Design review of a nanobody against RP497

The target was RP497, an uncharacterized helix-turn-helix transcriptional regulator from Rickettsia prowazekii. The site spanned helices and adjoining loops, with a hydrophobic patch beside acidic side chains.

Target sequence: MGRKNDIIQKIDSFIGQKIYSLRLAKGLSRQQLAEVIDVTHQQLQKYEKAINRISVGRLVLIAEALDRNIDYFFEGLEEANKPQPVHTQHQRMCIEVSRNFMKINSTEEQQAINNLVKCLAGKEKLKTNV

Starting nanobody, 126 residues: EVQLVESGGGVVQPGGSLRLSCAASGFIFKVVIMYWYRQAAGIERELIASILGKSITKYVDSVKGRFTISRDNSENTMYLQMNSLRAEDTGLYYCARRDLASSSSSYSSVSGIFYWGQGTLVTVSS

Computed backbone of the complex, before any changes:
């Protein structure tokens, strides 16, 4: 089994949720859909929860069984993958500082600010013997 | 290459029975939702029944309790058992499946594009 990355796992989760939602909208149990596509209901549950990756061939069979063009399972994928920022207070401050730094048009002013940040970051060394 | 061939139509008296068959080829029959439609003269085709898998069936109210849809996945054949036939059941009976590959790609769109058989005529007359 290969190593998962965050992008692929998000895609698997998106497709799994689409299968789950459409199956419920059609009024089908997992057992009913699993029987039609010749898998166990446990395997179908793993597809819906993205515990197991679904092959393209099996997704085609699910699309046929649920009477939907396969494109349904990918619609909205890019919007679902946009990060919703959940930032700590520290992370929010870092983002704000970076954004404000980028608005400064003078390279000399940017360098001066960066030199100040370096000096303040190094200040910790000056406090070490108290 | 999708082919659907209906058979079993004929002339029957009110209260009688007929069994229609639909032979299918060119696709993986067992996973596809199969449909029966009928068309009376001068009227649009109407859906009367559908089947998914062996037993997940739906019927329009006018045939519920009188018609039974079934399928034999080993023979790639769908059936319609029609009992207690009435004059209003007269028409051409079609088997169909949706053409999902040529349909709209939008989640919110439902294509009316189907593969159709040639139809089998059912006449209910005294």
């Amino acid at each position: 089994m290969g190593r998962k990355n965050d992008i692929i796992q998000k895609i698997d989760s998106f497709i799994g949720q689409k299968i789950y939602s459409l199956r419920l909208a059609k009024g089908l149990s997992r057992q009913q859909l699993a029987e039609v596509i010749d898998v166990t209901h446990q395997q179908l549950q793993k597809y819906e929860k993205a515990i197991n990756r679904i092959s393209v061939g099996r997704l085609v069979l699910i699309a046929e069984a649920l009477d939907r063009n396969i494109d349904y399972f990918f619609e909205g994928l890019e919007e679902a993958n946009k990060p919703q920022p959940v930032h700590t207070q520290h992370q929010r401050m870092c983002i704000e500082v970076s954004r404000n730094f980028m608005k400064i048009n003078s390279t000399e002013e940017q360098q001066a600010i960066n030199n100040l940040v370096k000096c303040l970051a190094g200040k910790e060394k000056l406090k070490t013997n108290v | 290459e999708v082919q659907l061939v209906e058979s079993g139509g004929g002339v029957v008296q009110p209260g009688g029975s007929l069994r229609l068959s639909c032979a299918a080829s060119g696709f993986i029959f067992k996973v596809v939702i199969m449909y029966w439609y009928r068309q009376a003269a001068g009227i649009e085709r109407e859906l009367i029944a559908s089947i998914l898998g062996k037993s997940i069936t739906k019927y329009v109210d006018s045939v519920k309790g009188r018609f039974t849809i079934s399928r034999d996945n080993s023979e790639n054949t769908m059936y319609l058992q029609m009992n207690s036939l009435r004059a209003e059941d007269t028409g051409l009976y079609y088997c169909a499946r949706r053409d999902l590959a040529s349909s709209s790609s939008s989640y919110s769109s439902v294509s009316g594009i189907f593969y159709w058989g040639q139809g089998t005529l059912v006449t209910v007359s005294s």

Numbering is sequential along each chain, not by an antibody scheme. Initially, binder Val31 in CDR1 and Leu52 and Ile56 in CDR2 covered the patch around target Leu28, Val36, Leu61 and Ala65. In CDR3, binder Arg97 and Arg98 formed salt bridges with target Glu64 and Asp67, respectively. All structures and binding changes here were computed predictions, not observations. Each round mutated the parent sequence, the best design up to that point.

1. With proline in place of Val110, predicted binding resembled that of the parent sequence, which was kept. Neither residue at this CDR3 position held a steady contact. Backbone hydrogen bonds appeared from elsewhere in the loop to target Arg68 and Asn69, without evident benefit.

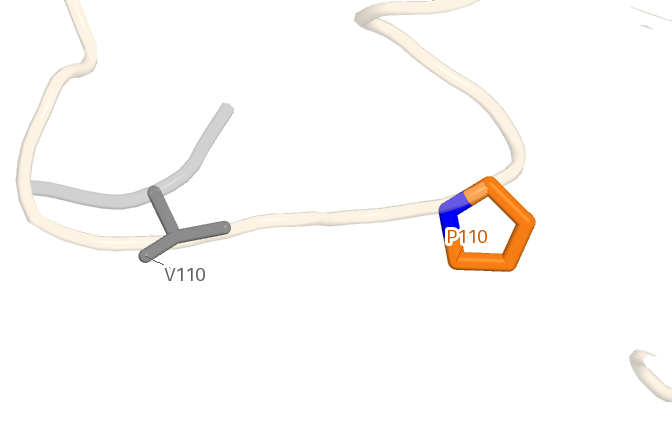
Proline (orange) in place of Val110 (gray), with the old binder overlaid on the new pose and no target residue (blue in close-ups) near enough to draw. The close-ups each come from a single predicted structure, whose polar contacts are dashed; the description keeps to bonds found in a majority of the models.

2. According to the prediction, leucine in place of Ile28, serine in place of Val32 and tyrosine in place of Ser102 made the binder better at holding the target, and all were carried forward. In a shifted pose, binder Leu28 rested against target Glu64, whereas isoleucine had grazed target Leu61. Ser32 hydrogen-bonded to Glu64, which valine had only brushed, and a hydroxyl plausibly suited that carboxylate better. Position 102 had no steady contact either way, and binder Lys30 lost its salt bridge to target Asp38. No single mutation could be credited.

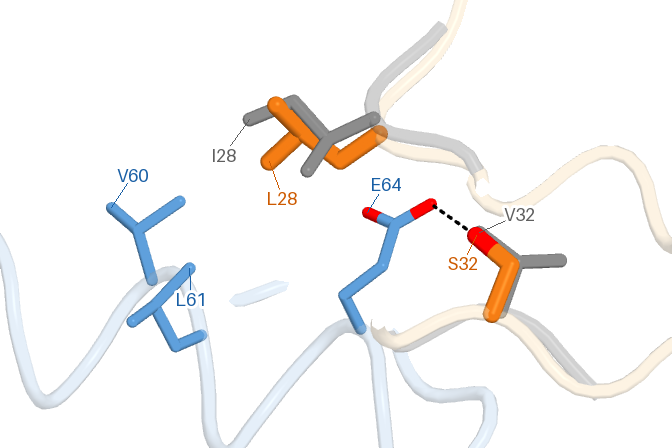
Leucine in place of Ile28 and serine in place of Val32, old binder overlaid on the new pose, with target Val60, Leu61 and Glu64.

3. With valine in place of Ile33 and proline in place of Val110, the computed strength of binding grew, and this variant became the parent sequence. The pose shifted, but Val33 lay against target Asp67 as isoleucine had, and position 110 still lacked a steady contact. Proline's neutral result in round 1 pointed toward the smaller residue at 33, although the background had since changed.

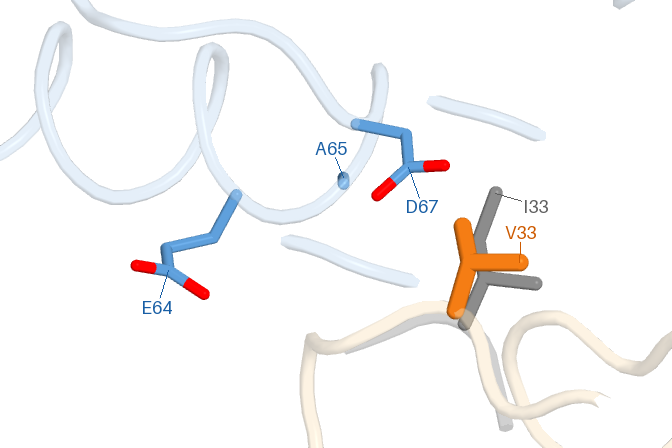
Valine in place of Ile33, with target Glu64, Ala65 and Asp67.

4. With methionine in place of both Ile56 and Arg97, predicted binding trailed far behind that of the parent sequence, and the variant was dropped. Ile56 had leaned on target Leu28 and Gln32, and Arg97 had paired with target Glu64. The variant could not be placed reliably, leaving its contacts unknown. Losing the charge pair was a plausible cause, but the mutations were not tested separately.

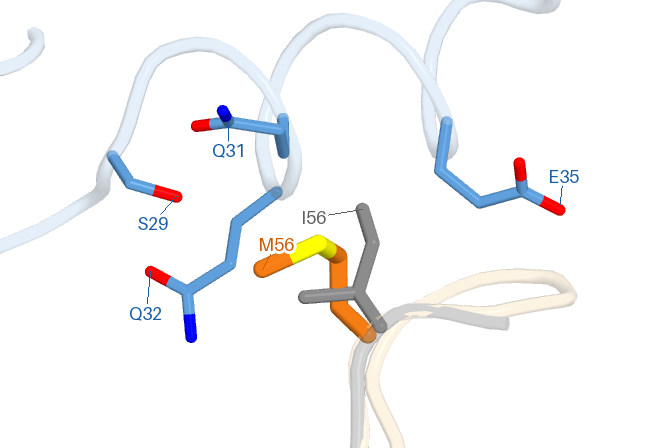
Methionine in place of Ile56, old binder overlaid on the new pose, with target Ser29, Gln31, Gln32 and Glu35.

5. Threonine in place of Val33 and glycine in place of Ser109 were predicted to make the binder worse at holding the target, and neither was kept. Thr33 gave up valine's packing against target Asp67 and only grazed target Ala65. The pose moved, and binder Val31 lost a backbone hydrogen bond to Ala65. Position 109 had no steady contact before or after. Added polarity at 33 or a more flexible CDR3 might have been responsible.

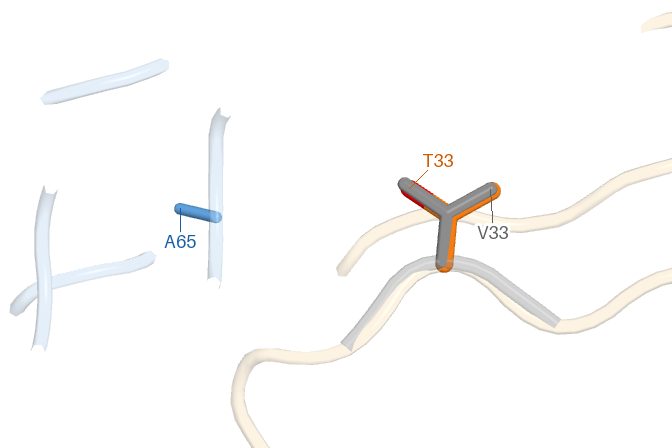
Threonine in place of Val33, old binder overlaid on the new pose, with target Ala65.

6. With arginine in place of Lys30, serine in place of Ala101 and tyrosine in place of Ser108, modelled binding strength held about level, so the parent sequence stayed. Previously unengaged positions found partners: Arg30 hydrogen-bonded to the backbone of target Val36, while Tyr108 hydrogen-bonded to target Lys26 and lay against target Arg68. Position 101 still just brushed target Asn69. The added contacts brought no clear advantage.

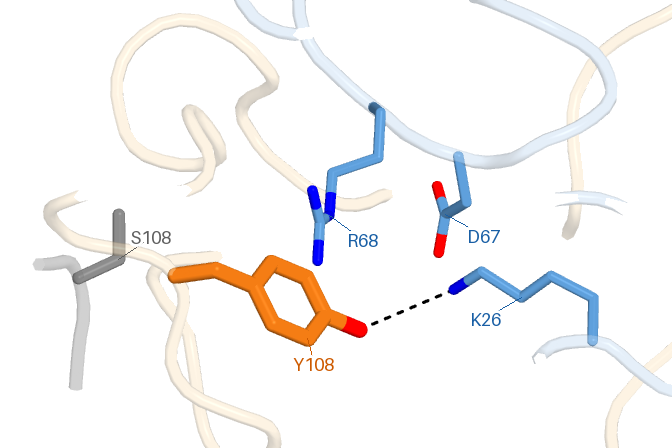
Tyrosine in place of Ser108, with target Lys26, Asp67 and Arg68.

7. Predicted binding with tyrosine in place of Ser103 was much like that of the parent sequence, which was retained. Serine had hydrogen-bonded to the backbone of target Asn69, whereas tyrosine found no steady partner. As the pose shifted, binder Val31 lost its hold on the hydrophobic patch, while binder Ala101 settled against target Asn69 and Ile70, and binder Tyr102 against target Val60. These changes may have offset each other.

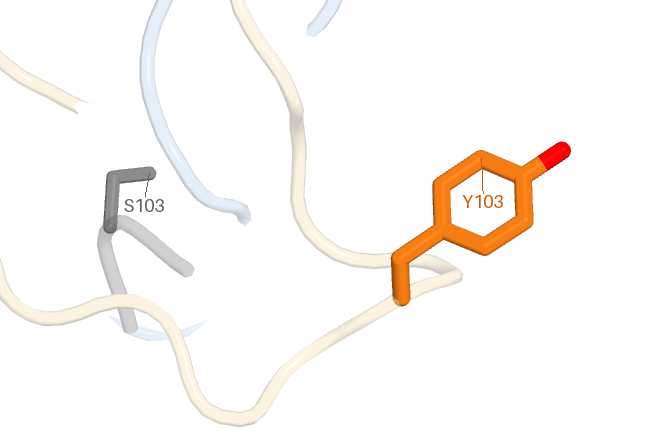
Tyrosine in place of Ser103, old binder overlaid on the new pose, with no target residue near enough to draw.

8. By the prediction, valine in place of Ile56 and threonine in place of Ser108 left the binder about as good at holding the target, and neither was adopted. Val56 preserved the packing against target Leu28 and Gln32, suggesting that a smaller branched hydrophobe sufficed. Thr108 hydrogen-bonded to target Asn105, where serine had lacked a steady partner.

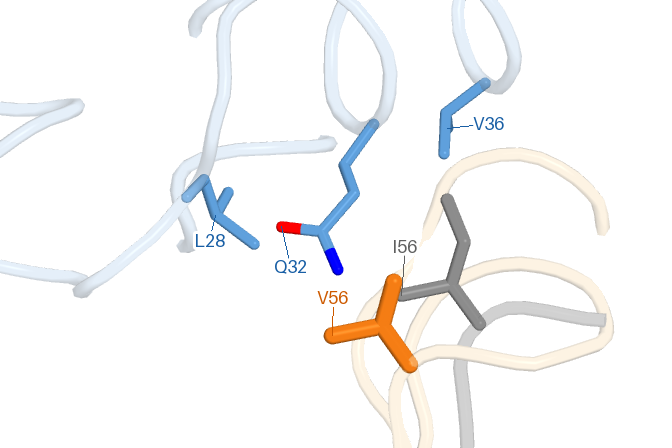
Valine in place of Ile56, with target Leu28, Gln32 and Val36.

9. With arginine in place of Ser32 and tyrosine in place of Leu100, computed binding strength shrank, and the variant was set aside. Arg32 exchanged serine's hydrogen bond to target Glu64 for a salt bridge, but binder Arg97 lost its own bridge to that residue. Tyr100 added hydrogen bonds to target Asp67 and Arg68 while giving up leucine's packing against Glu64. The pose shifted, and binder Val31 lost contacts with target Val36 and Ala65. The bulkier residues may have displaced more useful interactions than they supplied.

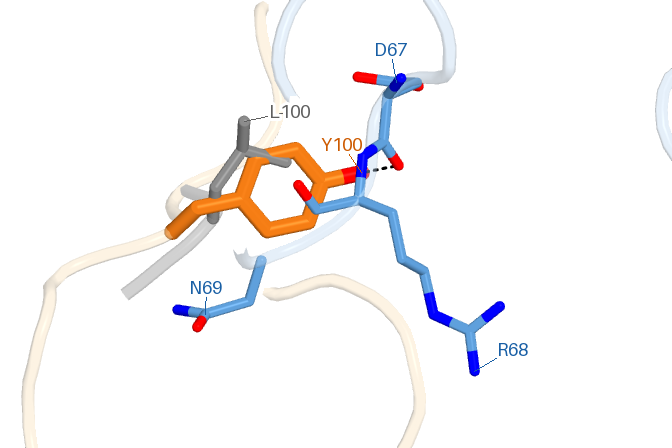
Tyrosine in place of Leu100, old binder overlaid on the new pose, with target Asp67, Arg68 and Asn69.

10. With alanine in place of Ser32, isoleucine in place of Val33 and serine in place of Tyr102, predicted binding fell below that of the parent sequence, which stood. Ala32 lacked the hydroxyl that had bonded to target Glu64, a likely cost. The other mutations restored starting residues and could also have contributed: Ile33 still rested on target Asp67, and Ser102 skimmed target Asn69, where tyrosine had made no steady contact.

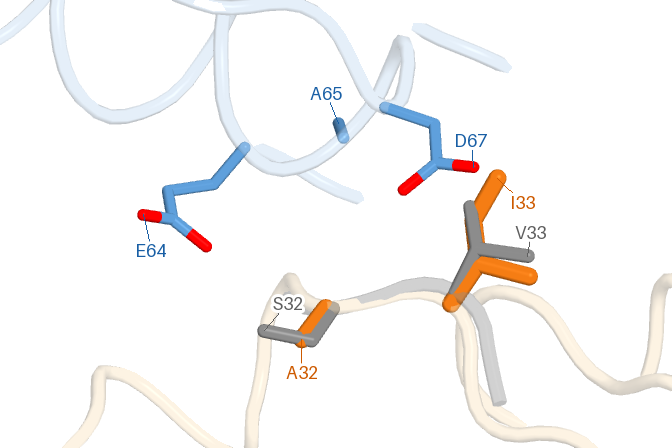
Isoleucine in place of Val33 and alanine in place of Ser32, with target Glu64, Ala65 and Asp67.

11. Serine in place of Ala101 and tyrosine in place of Ser106 made the binder no clearly better or worse at holding the target in the prediction, and were not kept. Position 101 went from a glancing contact with target Asn69 to a backbone hydrogen bond. Position 106 left the edge of target Arg68 for a backbone hydrogen bond to target Glu75 and packing against target Gly76. The shifted pose also brought binder Glu44 near target Glu109, and repulsion may have cancelled any benefit.

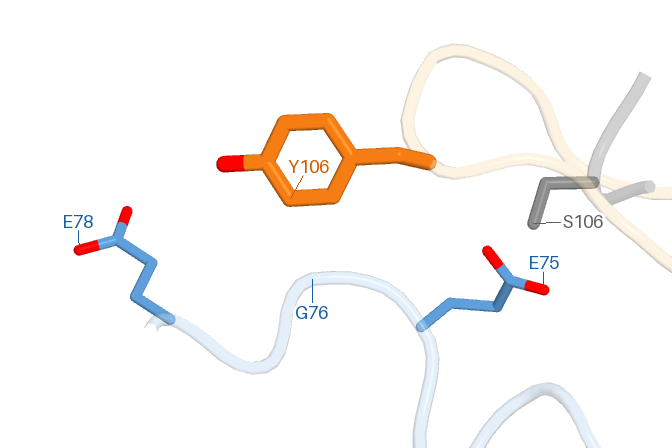
Tyrosine in place of Ser106, old binder overlaid on the new pose, with target Glu75, Gly76 and Glu78.

12. With lysine in place of Ser106, predicted binding strength grew slightly, and the variant became the parent sequence. A faint contact with target Arg68 gave way to a faint one with target Glu75. Opposite charges might have helped, but no salt bridge formed, and the contacts did not clearly explain the gain.

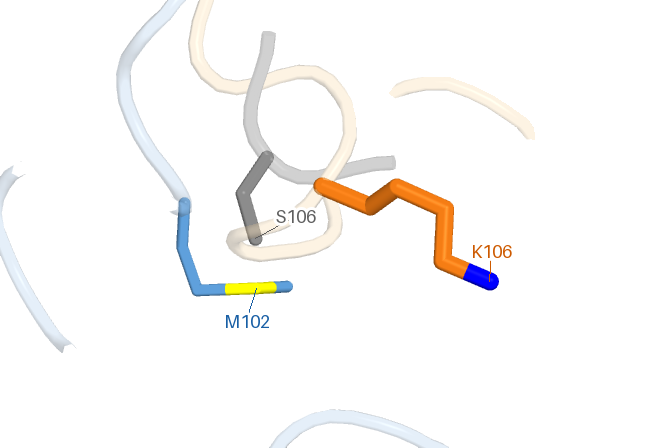
Lysine in place of Ser106, old binder overlaid on the new pose, with target Met102.

13. With histidine in place of Ile56, arginine in place of Ser103 and isoleucine in place of Ser105, modelled binding trailed that of the parent sequence, which was kept. His56 stayed against target Leu28 but lost target Gln32. Arg103 traded serine's hydrogen bonds with target Arg68 and Asn69 for a salt bridge to target Asp71, and Ile105 lost serine's hydrogen bond to target Glu75. Any of these losses could have mattered.

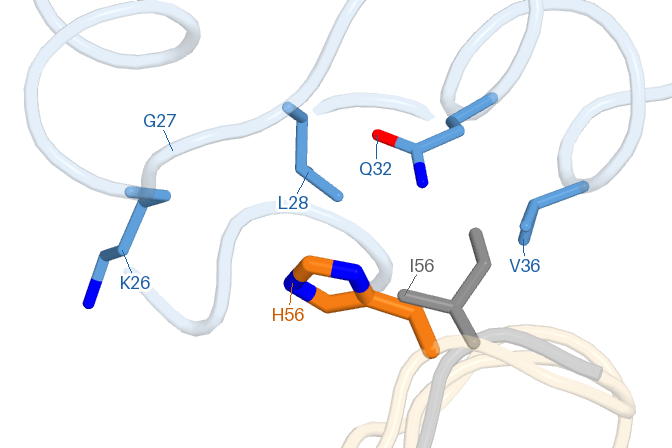
Histidine in place of Ile56, with target Lys26, Gly27, Leu28, Gln32 and Val36.

14. According to the prediction, proline in place of Ser105 left the binder's hold about the same, and it was not adopted. Packing against target Arg68 replaced the hydrogen bond to target Glu75, suggesting that this bond was dispensable. Binder Val31 also lost contacts with target Val36 and Ala65.

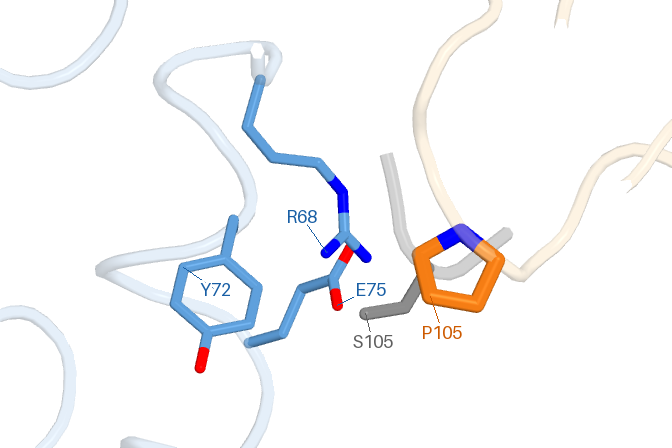
Proline in place of Ser105, with target Arg68, Tyr72 and Glu75.

The best design came from round 12 and carried Leu28, Ser32, Val33, Tyr102, Lys106 and Pro110. It was predicted to bind far better than the starting nanobody, with moderate confidence in its modelled interface.

Final sequence: EVQLVESGGGVVQPGGSLRLSCAASGFLFKVSVMYWYRQAAGIERELIASILGKSITKYVDSVKGRFTISRDNSENTMYLQMNSLRAEDTGLYYCARRDLAYSSSKYSSPSGIFYWGQGTLVTVSS

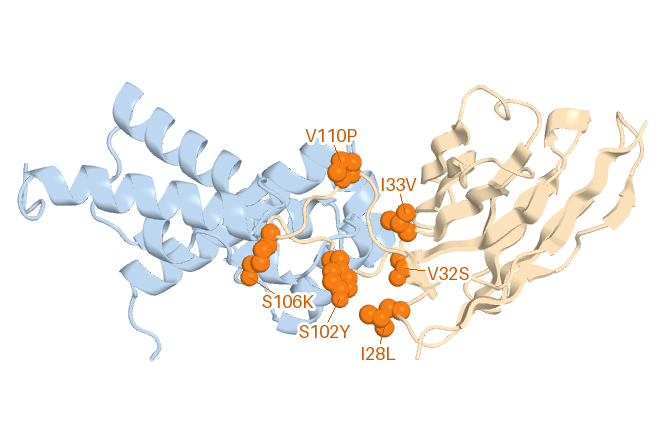
The final complex, with the target pale blue, the binder pale orange and side chains that differ from the start as orange spheres.

The predictions favored a binder organized around target Glu64 and Asp67. Glu64 was met by binder Leu28, a small hydrogen-bond donor at 32 and a positive charge at 97. Asp67 was met by a compact hydrophobe at binder position 33, a hydrogen bond from Tyr35 and the charge of Arg98, with Leu100 spanning both acids. The hydrophobic patch took binder Val31, Leu52 and either isoleucine or valine at 56. Several of these positions were never varied, so their roles rested on modelled contacts alone.

Beyond binder position 100, CDR3 tolerated many mutations, and lysine at 106 was slightly favored, but extra contacts there were a poor guide to improvement. The predictions disfavored variants with alanine or arginine at 32, threonine at 33, methionine or histidine at 56, tyrosine at 100, or methionine in place of the charged Arg97. Each came with other mutations, so these were substitutions to treat warily rather than proven individual causes.